# Nanobody design against an OmpR/PhoB-type domain

The starting design is a nanobody that lays its CDR3 loop along a strand of an OmpR/PhoB-type domain-containing protein and rests side chains against a nearby helix. All structures and outcomes here are computed, and none has been measured.

Target sequence: MQRTAQVDGRQLDLTYLEFELLAHLVAHPGRVHSRDHLVSTVWGYGHVGDGRTVDVHIARLRRKLGAGHRDTIRTVRRVGYKYVPAAAH

Starting design: QVQLVESGGGLVQPGGSLRLSCAASGFTFSDYSLSWVRQAPGEGFEWVSSINTDGTTDDGDSAKGRFTTSRDDAKNTLYLQMSNLQPEDTGVYYCATFLRSGGLFLFGSWGQGTQVTVSS

Structure prediction before any mutation:
Amino acid sequence: MQRTAQVDGRQLDLTYLEFELLAHLVAHPGRVHSRDHLVSTVWGYGHVGDGRTVDVHIARLRRKLGAGHRDTIRTVRRVGYKYVPAAAH
Amino acid sequence: QVQLVESGGGLVQPGGSLRLSCAASGFTFSDYSLSWVRQAPGEGFEWVSSINTDGTTDDGDSAKGRFTTSRDDAKNTLYLQMSNLQPEDTGVYYCATFLRSGGLFLFGSWGQGTQVTVSS
């Protein structure tokens, strides 16, 4: 049994890299991650892609998280992305 | 490579007790929150409990008052002490690396599970 993600009781259908990206962000709430840092950390050594791969995965994550949770992944203009936990509901 | 191995399951009578262990390797155990998750026959997965890196625990409804989760970072081992077991506690018990943020639950690496059967 591998990687399972749920939001508000709904199972999320995440790819391996989507899961790893989300988990890294959630594990470091409030920390701003550059696109280059995310590539090296989540995609690993020797990855020669560009930051657009990160942007595509962030967009997919936002869609899959849904309206109540997509704003937890914040764009920090010209820097990268951060995770801000949703306010208590 | 990350590895989690559960043990300590078995057959017990209603009202009985079991202590489950989860031996971890391949990662820095003390840096991770961990959880126990169970699956009854024909059911989905149910979160049982979690334990944070500082040792504080969060219990699911099924665990409150009956199960105690602990960790020994020196031995890279997670424990679940179960008491007053009932037939509805029957299932396969897994340990997993765990992150939670409000209603978002992420279960990373999982063990193979250990069977707990509660029957007269």
């Amino acid at each position: 049994m591998q990687r399972t993600a749920q939001v508000d009781g709904r199972q999320l259908d995440l790819t391996y890299l989507e899961f790893e990206l989300l988990a890294h962000l959630v594990a470091h709430p409030g920390r701003v991650h550059s696109r280059d840092h995310l590539v090296s950390t989540v995609w690993g050594y020797g990855h020669v892609g560009d930051g657009r791969t990160v942007d595509v995965h962030i967009a997919r994550l936002r869609r899959k998280l849904g309206a109540g949770h997509r704003d937890t992944i914040r764009t920090v203009r010209r820097v990268g992305y951060k995770y801000v936990p949703a306010a208590a509901h | 490579q990350v590895q989690l191995v559960e043990s300590g399951g078995g057959l017990v009578q209603p009202g009985g007790s079991l202590r489950l262990s989860c031996a971890a390797s391949g990662f820095t155990f003390s840096d991770y929150s961990l959880s126990w998750v169970r699956q009854a026959p024909g059911e989905g997965f149910e979160w049982v409990s979690s334990i944070n890196t500082d040792g504080t625990t969060d219990d699911g409804d099924s665990a409150k008052g009956r199960f105690t989760t602990s960790r020994d970072d020196a031995k890279n081992t997670l424990y679940l002490q179960m008491s007053n077991l009932q037939p509805e506690d029957t299932g396969v018990y897994y340990c997993a690396t765990f992150l939670r943020s409000g209603g978002l639950f992420l279960f990373g690496s999982w063990g193979q599970g250990t069977q707990v059967t509660v029957s007269s």

Numbering is sequential along each chain, without an antibody scheme. Binder Gly103, Phe105 and Phe107 form backbone hydrogen bonds with target Asp8, Gln6 and Thr4, respectively. Binder Leu99, Leu104 and Leu106 meet the helix, and Ser101 reaches target Tyr83. The framework's Phe45 and Trp110 cover the target's N-terminus.

1. L104V shortens a binder leucine that rests on target Leu22. The mutant underperforms the starting design in silico and is dropped. It has no reliable pose, so any explanation is tentative, but valine may be too short to reach the hydrophobic surface.

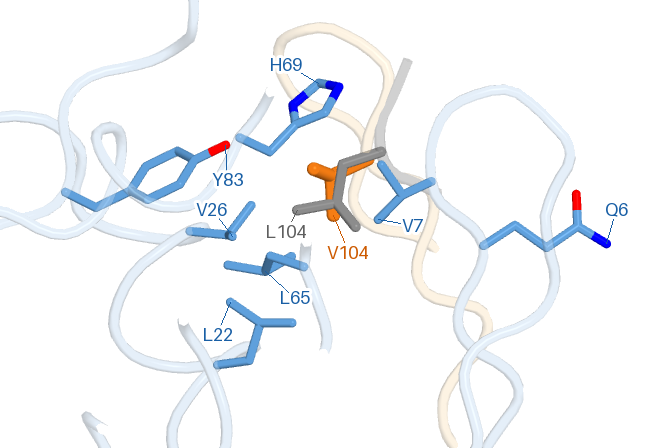
L104V near target Val7, Leu22 and Val26, with the old side chain gray, the new one orange and target residues blue. Here and below, any dashes link polar atoms that lie close in one sampled model; the description keeps to bonds found in a majority of the models.

2. F98L replaces a CDR3 phenylalanine that makes no lasting contact with the target. This is predicted to be beneficial, and the mutant becomes the running best. Leu98 also stays off the target, but binder Leu99 now reaches target Val26, and binder Trp110 reaches target Thr4. The smaller residue may help indirectly by letting the loop settle.

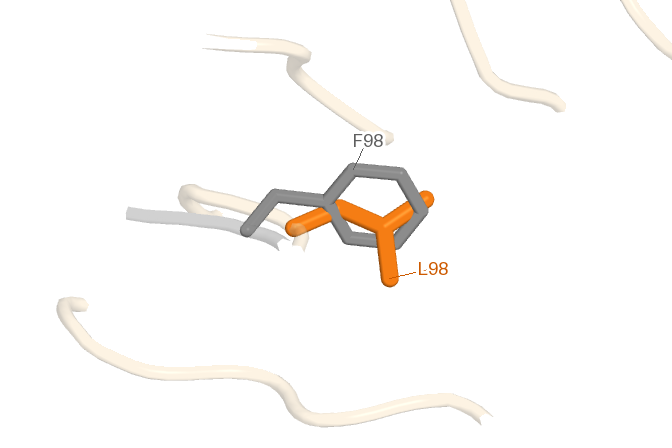
F98L, with no target residue close enough to draw.

3. S101Y puts tyrosine in place of the binder serine that touches and hydrogen-bonds to target Tyr83. The replacement is predicted to be strongly deleterious and is discarded. The mutant cannot be placed with confidence; plausibly, a large ring does not fit where a small hydroxyl did.

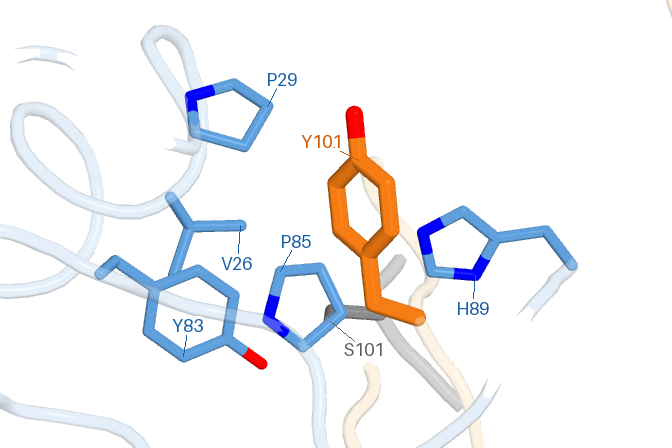
S101Y with target Val26, Pro29, Tyr83 and Pro85.

4. L99V trims the binder leucine lying across target Ala23, Val26 and Ala27. The predicted effect is neutral, so leucine stays. Val99 loses Ala23 but keeps Val26 and Ala27, while binder Leu104 gains target Val7. These shifts may roughly cancel.

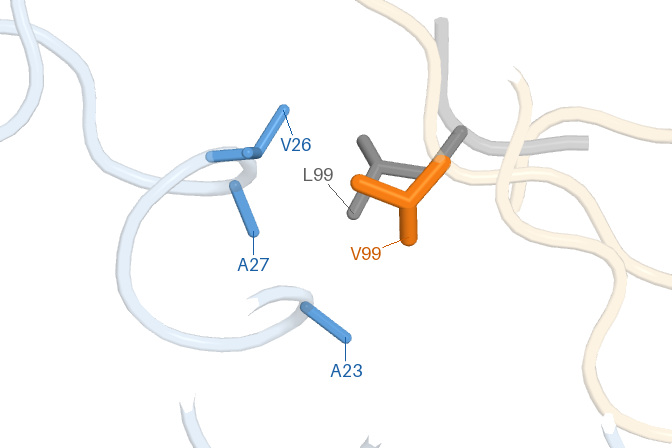
L99V beside target Ala23, Val26 and Ala27.

5. L106F enlarges the binder leucine nestled among target Ala5, Phe19, Leu22, Ala23 and Val26. In silico, the mutant underperforms the running best by a wide margin and is set aside. No dependable pose emerges. This hollow between strand and helix probably lacks room for a rigid aromatic ring.

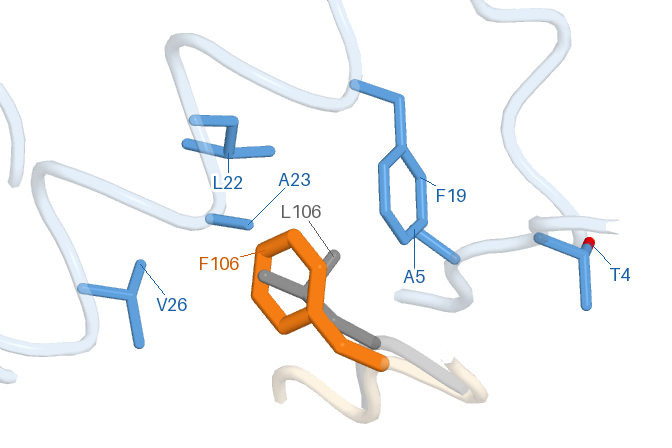
L106F among target Ala5, Phe19, Leu22, Ala23 and Val26.

6. L99M and G103S come together: binder Leu99 touches target Ala23, Val26 and Ala27, and binder Gly103 bonds to the backbone of target Asp8. The mutant outperforms the running best in silico, and both replacements are carried forward. Met99 keeps the same partners. Ser103 retains the backbone bond and adds packing and further hydrogen bonding with Asp8, while binder Leu104 gains target Val7. A hydroxyl suits a carboxylate, which may contribute, but neither replacement can be credited alone.

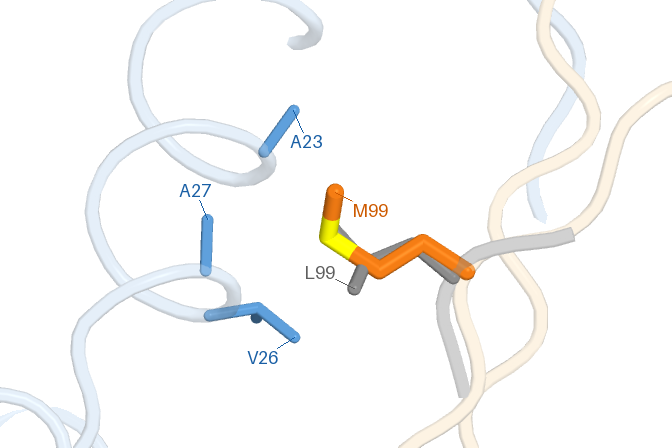
L99M beside target Ala23, Val26 and Ala27.

7. L104F introduces a ring where binder Leu104 contacts target Val7 and Leu22. It is predicted to be highly deleterious and is not kept. Phe104 additionally reaches target Val26, Leu65 and Tyr83. However, binder Ser101 trades its original hydrogen bond to Tyr83 for backbone-mediated ones with Tyr83 and Val26, and binder Ser103 stops packing against target Asp8. The ring may displace its neighbors, so a broader footprint need not mean a better fit.

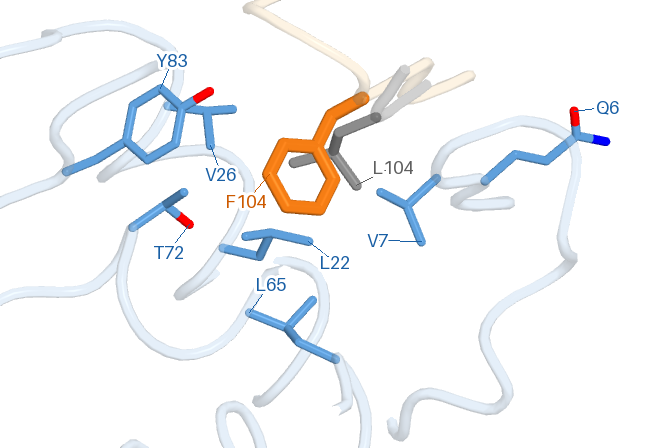
L104F with target Val7, Leu22, Val26, Leu65 and Tyr83.

8. L104I exchanges that same leucine, against target Val7 and Leu22, for its isomer. The mutant performs about as well as the running best in silico, and leucine remains. Ile104 keeps Val7 and trades Leu22 for target Tyr83, while binder Phe45 leaves target Met1. Together with the valine and phenylalanine results, this suggests that size matters more here than branching.

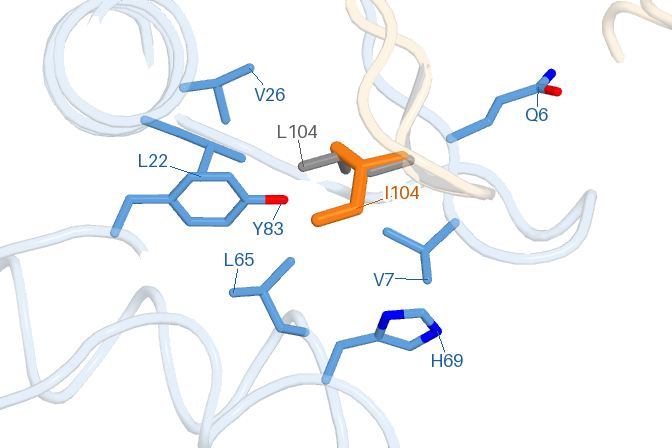
L104I with target Val7, Leu22 and Tyr83.

9. F105Y adds a hydroxyl to binder Phe105, whose backbone pairs with target Gln6. This mutant greatly underperforms in silico and is dropped. The pairing survives, but binder Phe45 loses a backbone hydrogen bond to Gln6, and binder Phe107 loses the packing against target Thr4 and Gln6 that it has in the running best. The hydroxyl may disturb how the binder's aromatic rings fit together.

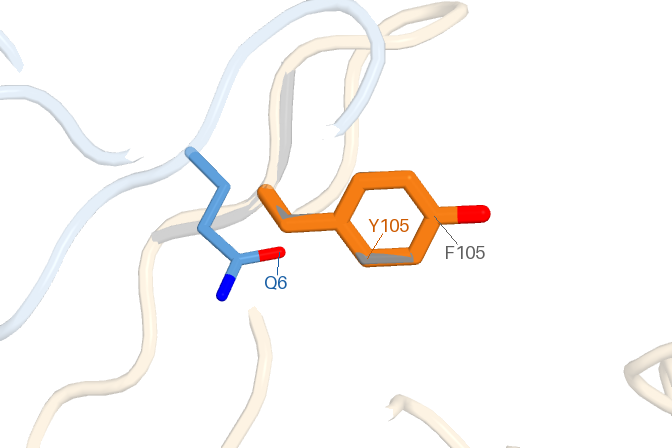
F105Y beside target Gln6.

10. S109D places a negative charge at a CDR3 position with no persistent target contact. The replacement is predicted to be beneficial and joins the running best. Asp109 only grazes target Gln2. A carboxylate could interact favorably with that glutamine's amide, but so faint a contact does not explain the gain.

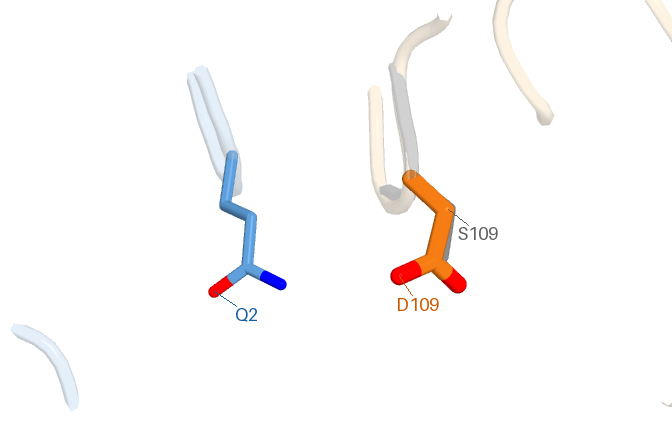
S109D beside target Gln2.

11. N52D turns an amide into a carboxylate in CDR2, where Asn52 has no regular partner on the target. The prediction is neutral, and the running best is unchanged. Asp52 finds no partner either, probably because it lies away from the interface.

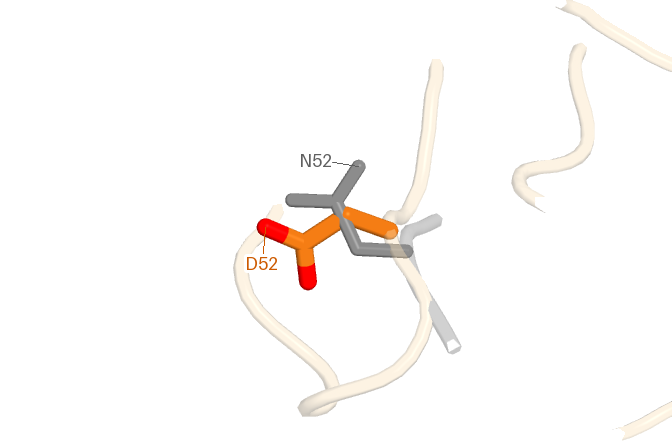
N52D, with no target residue near enough to show.

12. F105I and F107L replace binder rings with aliphatic side chains. Phe105 pairs with the backbone of target Gln6, while Phe107 pairs with target Thr4 and leans on both residues. The combination is predicted to be strongly deleterious, and neither replacement is kept. Both backbone pairings persist, but the packing at 107 disappears. Binder Phe45 loses target Met1 and Gln6, and binder Gly108 loses its backbone bond to target Arg3. The rings may brace this region, though this mutant cannot separate their roles.

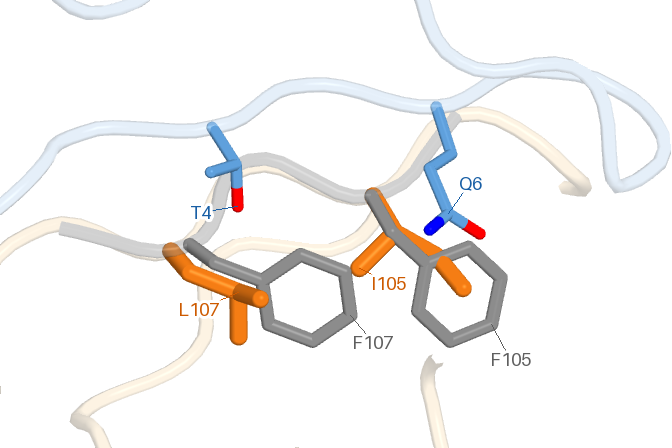
F105I and F107L with target Thr4 and Gln6.

13. L106N puts a polar amide where binder Leu106 meets target Ala5, Phe19, Leu22, Ala23 and Val26. The mutant underperforms severely in silico, so leucine stays. Its pose is uncertain, but burying an amide among nonpolar side chains likely costs hydrogen bonds to water. Given the phenylalanine result, this site appears to select for both shape and hydrophobicity.

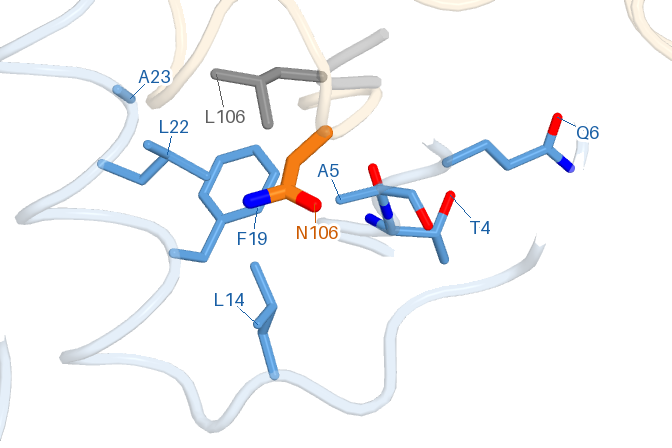
L106N laid onto the earlier design's pose, with target Ala5, Phe19, Leu22 and Ala23.

14. D54G removes the side chain of a CDR2 aspartate that does not steadily touch the target. Predicted to be neutral, it is not carried forward. Gly54 is likewise unengaged, which fits a small role for CDR2 in this pose.

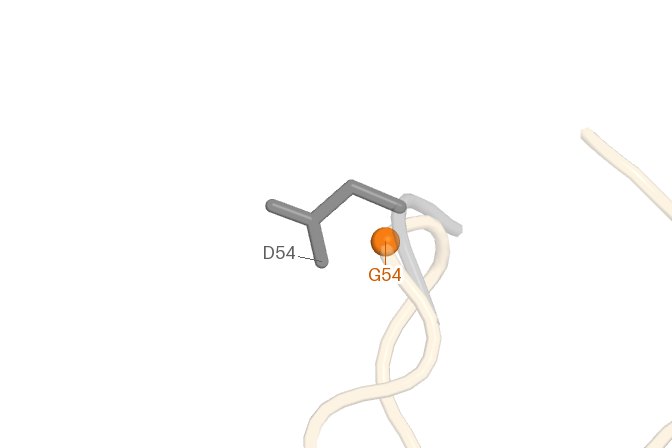
D54G, with no target residue within drawing range.

15. F105Y and F107Y add hydroxyls to the binder phenylalanines that run along target Gln6 and Thr4. A large deleterious effect is predicted, and the running best stands. The backbone pairings hold, and Tyr107 still touches Thr4 but no longer Gln6. Binder Trp110 gains a hydrogen bond to the backbone of target Gln2, while binder Phe45 and Gly108 lose theirs to target Gln6 and Arg3. Added polarity may unsettle the region, but F105Y alone already underperforms greatly, so the effect of Tyr107 is unclear.

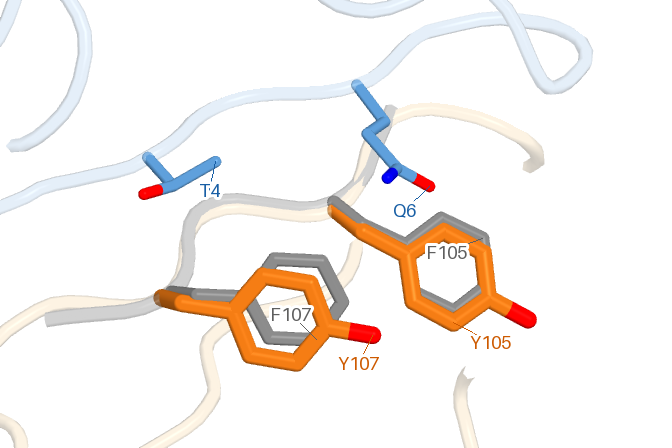
F105Y and F107Y with target Thr4 and Gln6.

16. F107L, on its own, replaces the binder ring lying over target Thr4 and Gln6. The mutant underperforms the running best by far in silico and is discarded. Leu107 keeps the backbone bond to Thr4 but not the packing. Binder Phe45 and Gly108 again lose their hydrogen bonds, and binder Trp110 parts from Thr4. The broad, flat ring therefore seems to support its neighbors' contacts as well as its own.

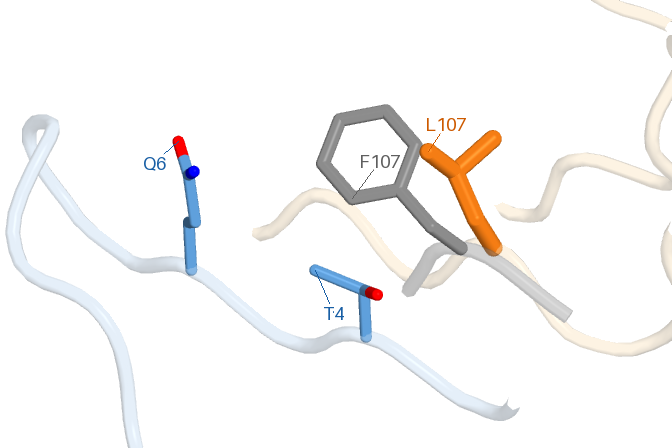
F107L with target Thr4 and Gln6.

The best design overall is mutant 10, carrying F98L, L99M, G103S and S109D. It far outperforms the starting design in silico, and its interface is predicted with confidence.

Final design: QVQLVESGGGLVQPGGSLRLSCAASGFTFSDYSLSWVRQAPGEGFEWVSSINTDGTTDDGDSAKGRFTTSRDDAKNTLYLQMSNLQPEDTGVYYCATLMRSGSLFLFGDWGQGTQVTVSS

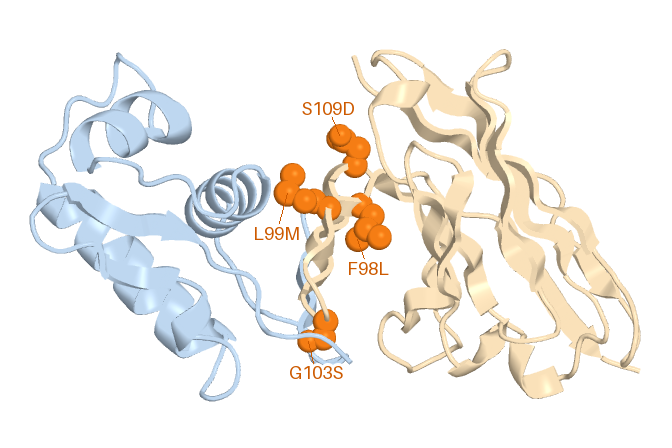
The whole final complex, with the target pale blue, the binder pale orange and side chains that differ from the start as orange spheres.

For this target, the predictions favor a CDR3 whose backbone at 103, 105, 107 and 108 pairs with target Asp8, Gln6, Thr4 and Arg3, while framework Phe45, Tyr94 and Trp110 cover the N-terminus. Toward the helix, they favor leucine at binder position 106, leucine or isoleucine at 104, and a hydrophobic residue at the more tolerant 99. They also favor serine at 101, facing target Tyr83, and phenylalanine at 105 and 107. Leu98, Asp109 and the pair of Met99 and Ser103 bring further predicted gains.

The changes to avoid, by these predictions, are rings at 101, 104 or 106, a shorter side chain at 104, a polar amide at 106, tyrosine at 105 and leucine at 107. Even where the backbone makes the hydrogen bonds, the side chain appears to need the shape and polarity that keep its neighbors in place.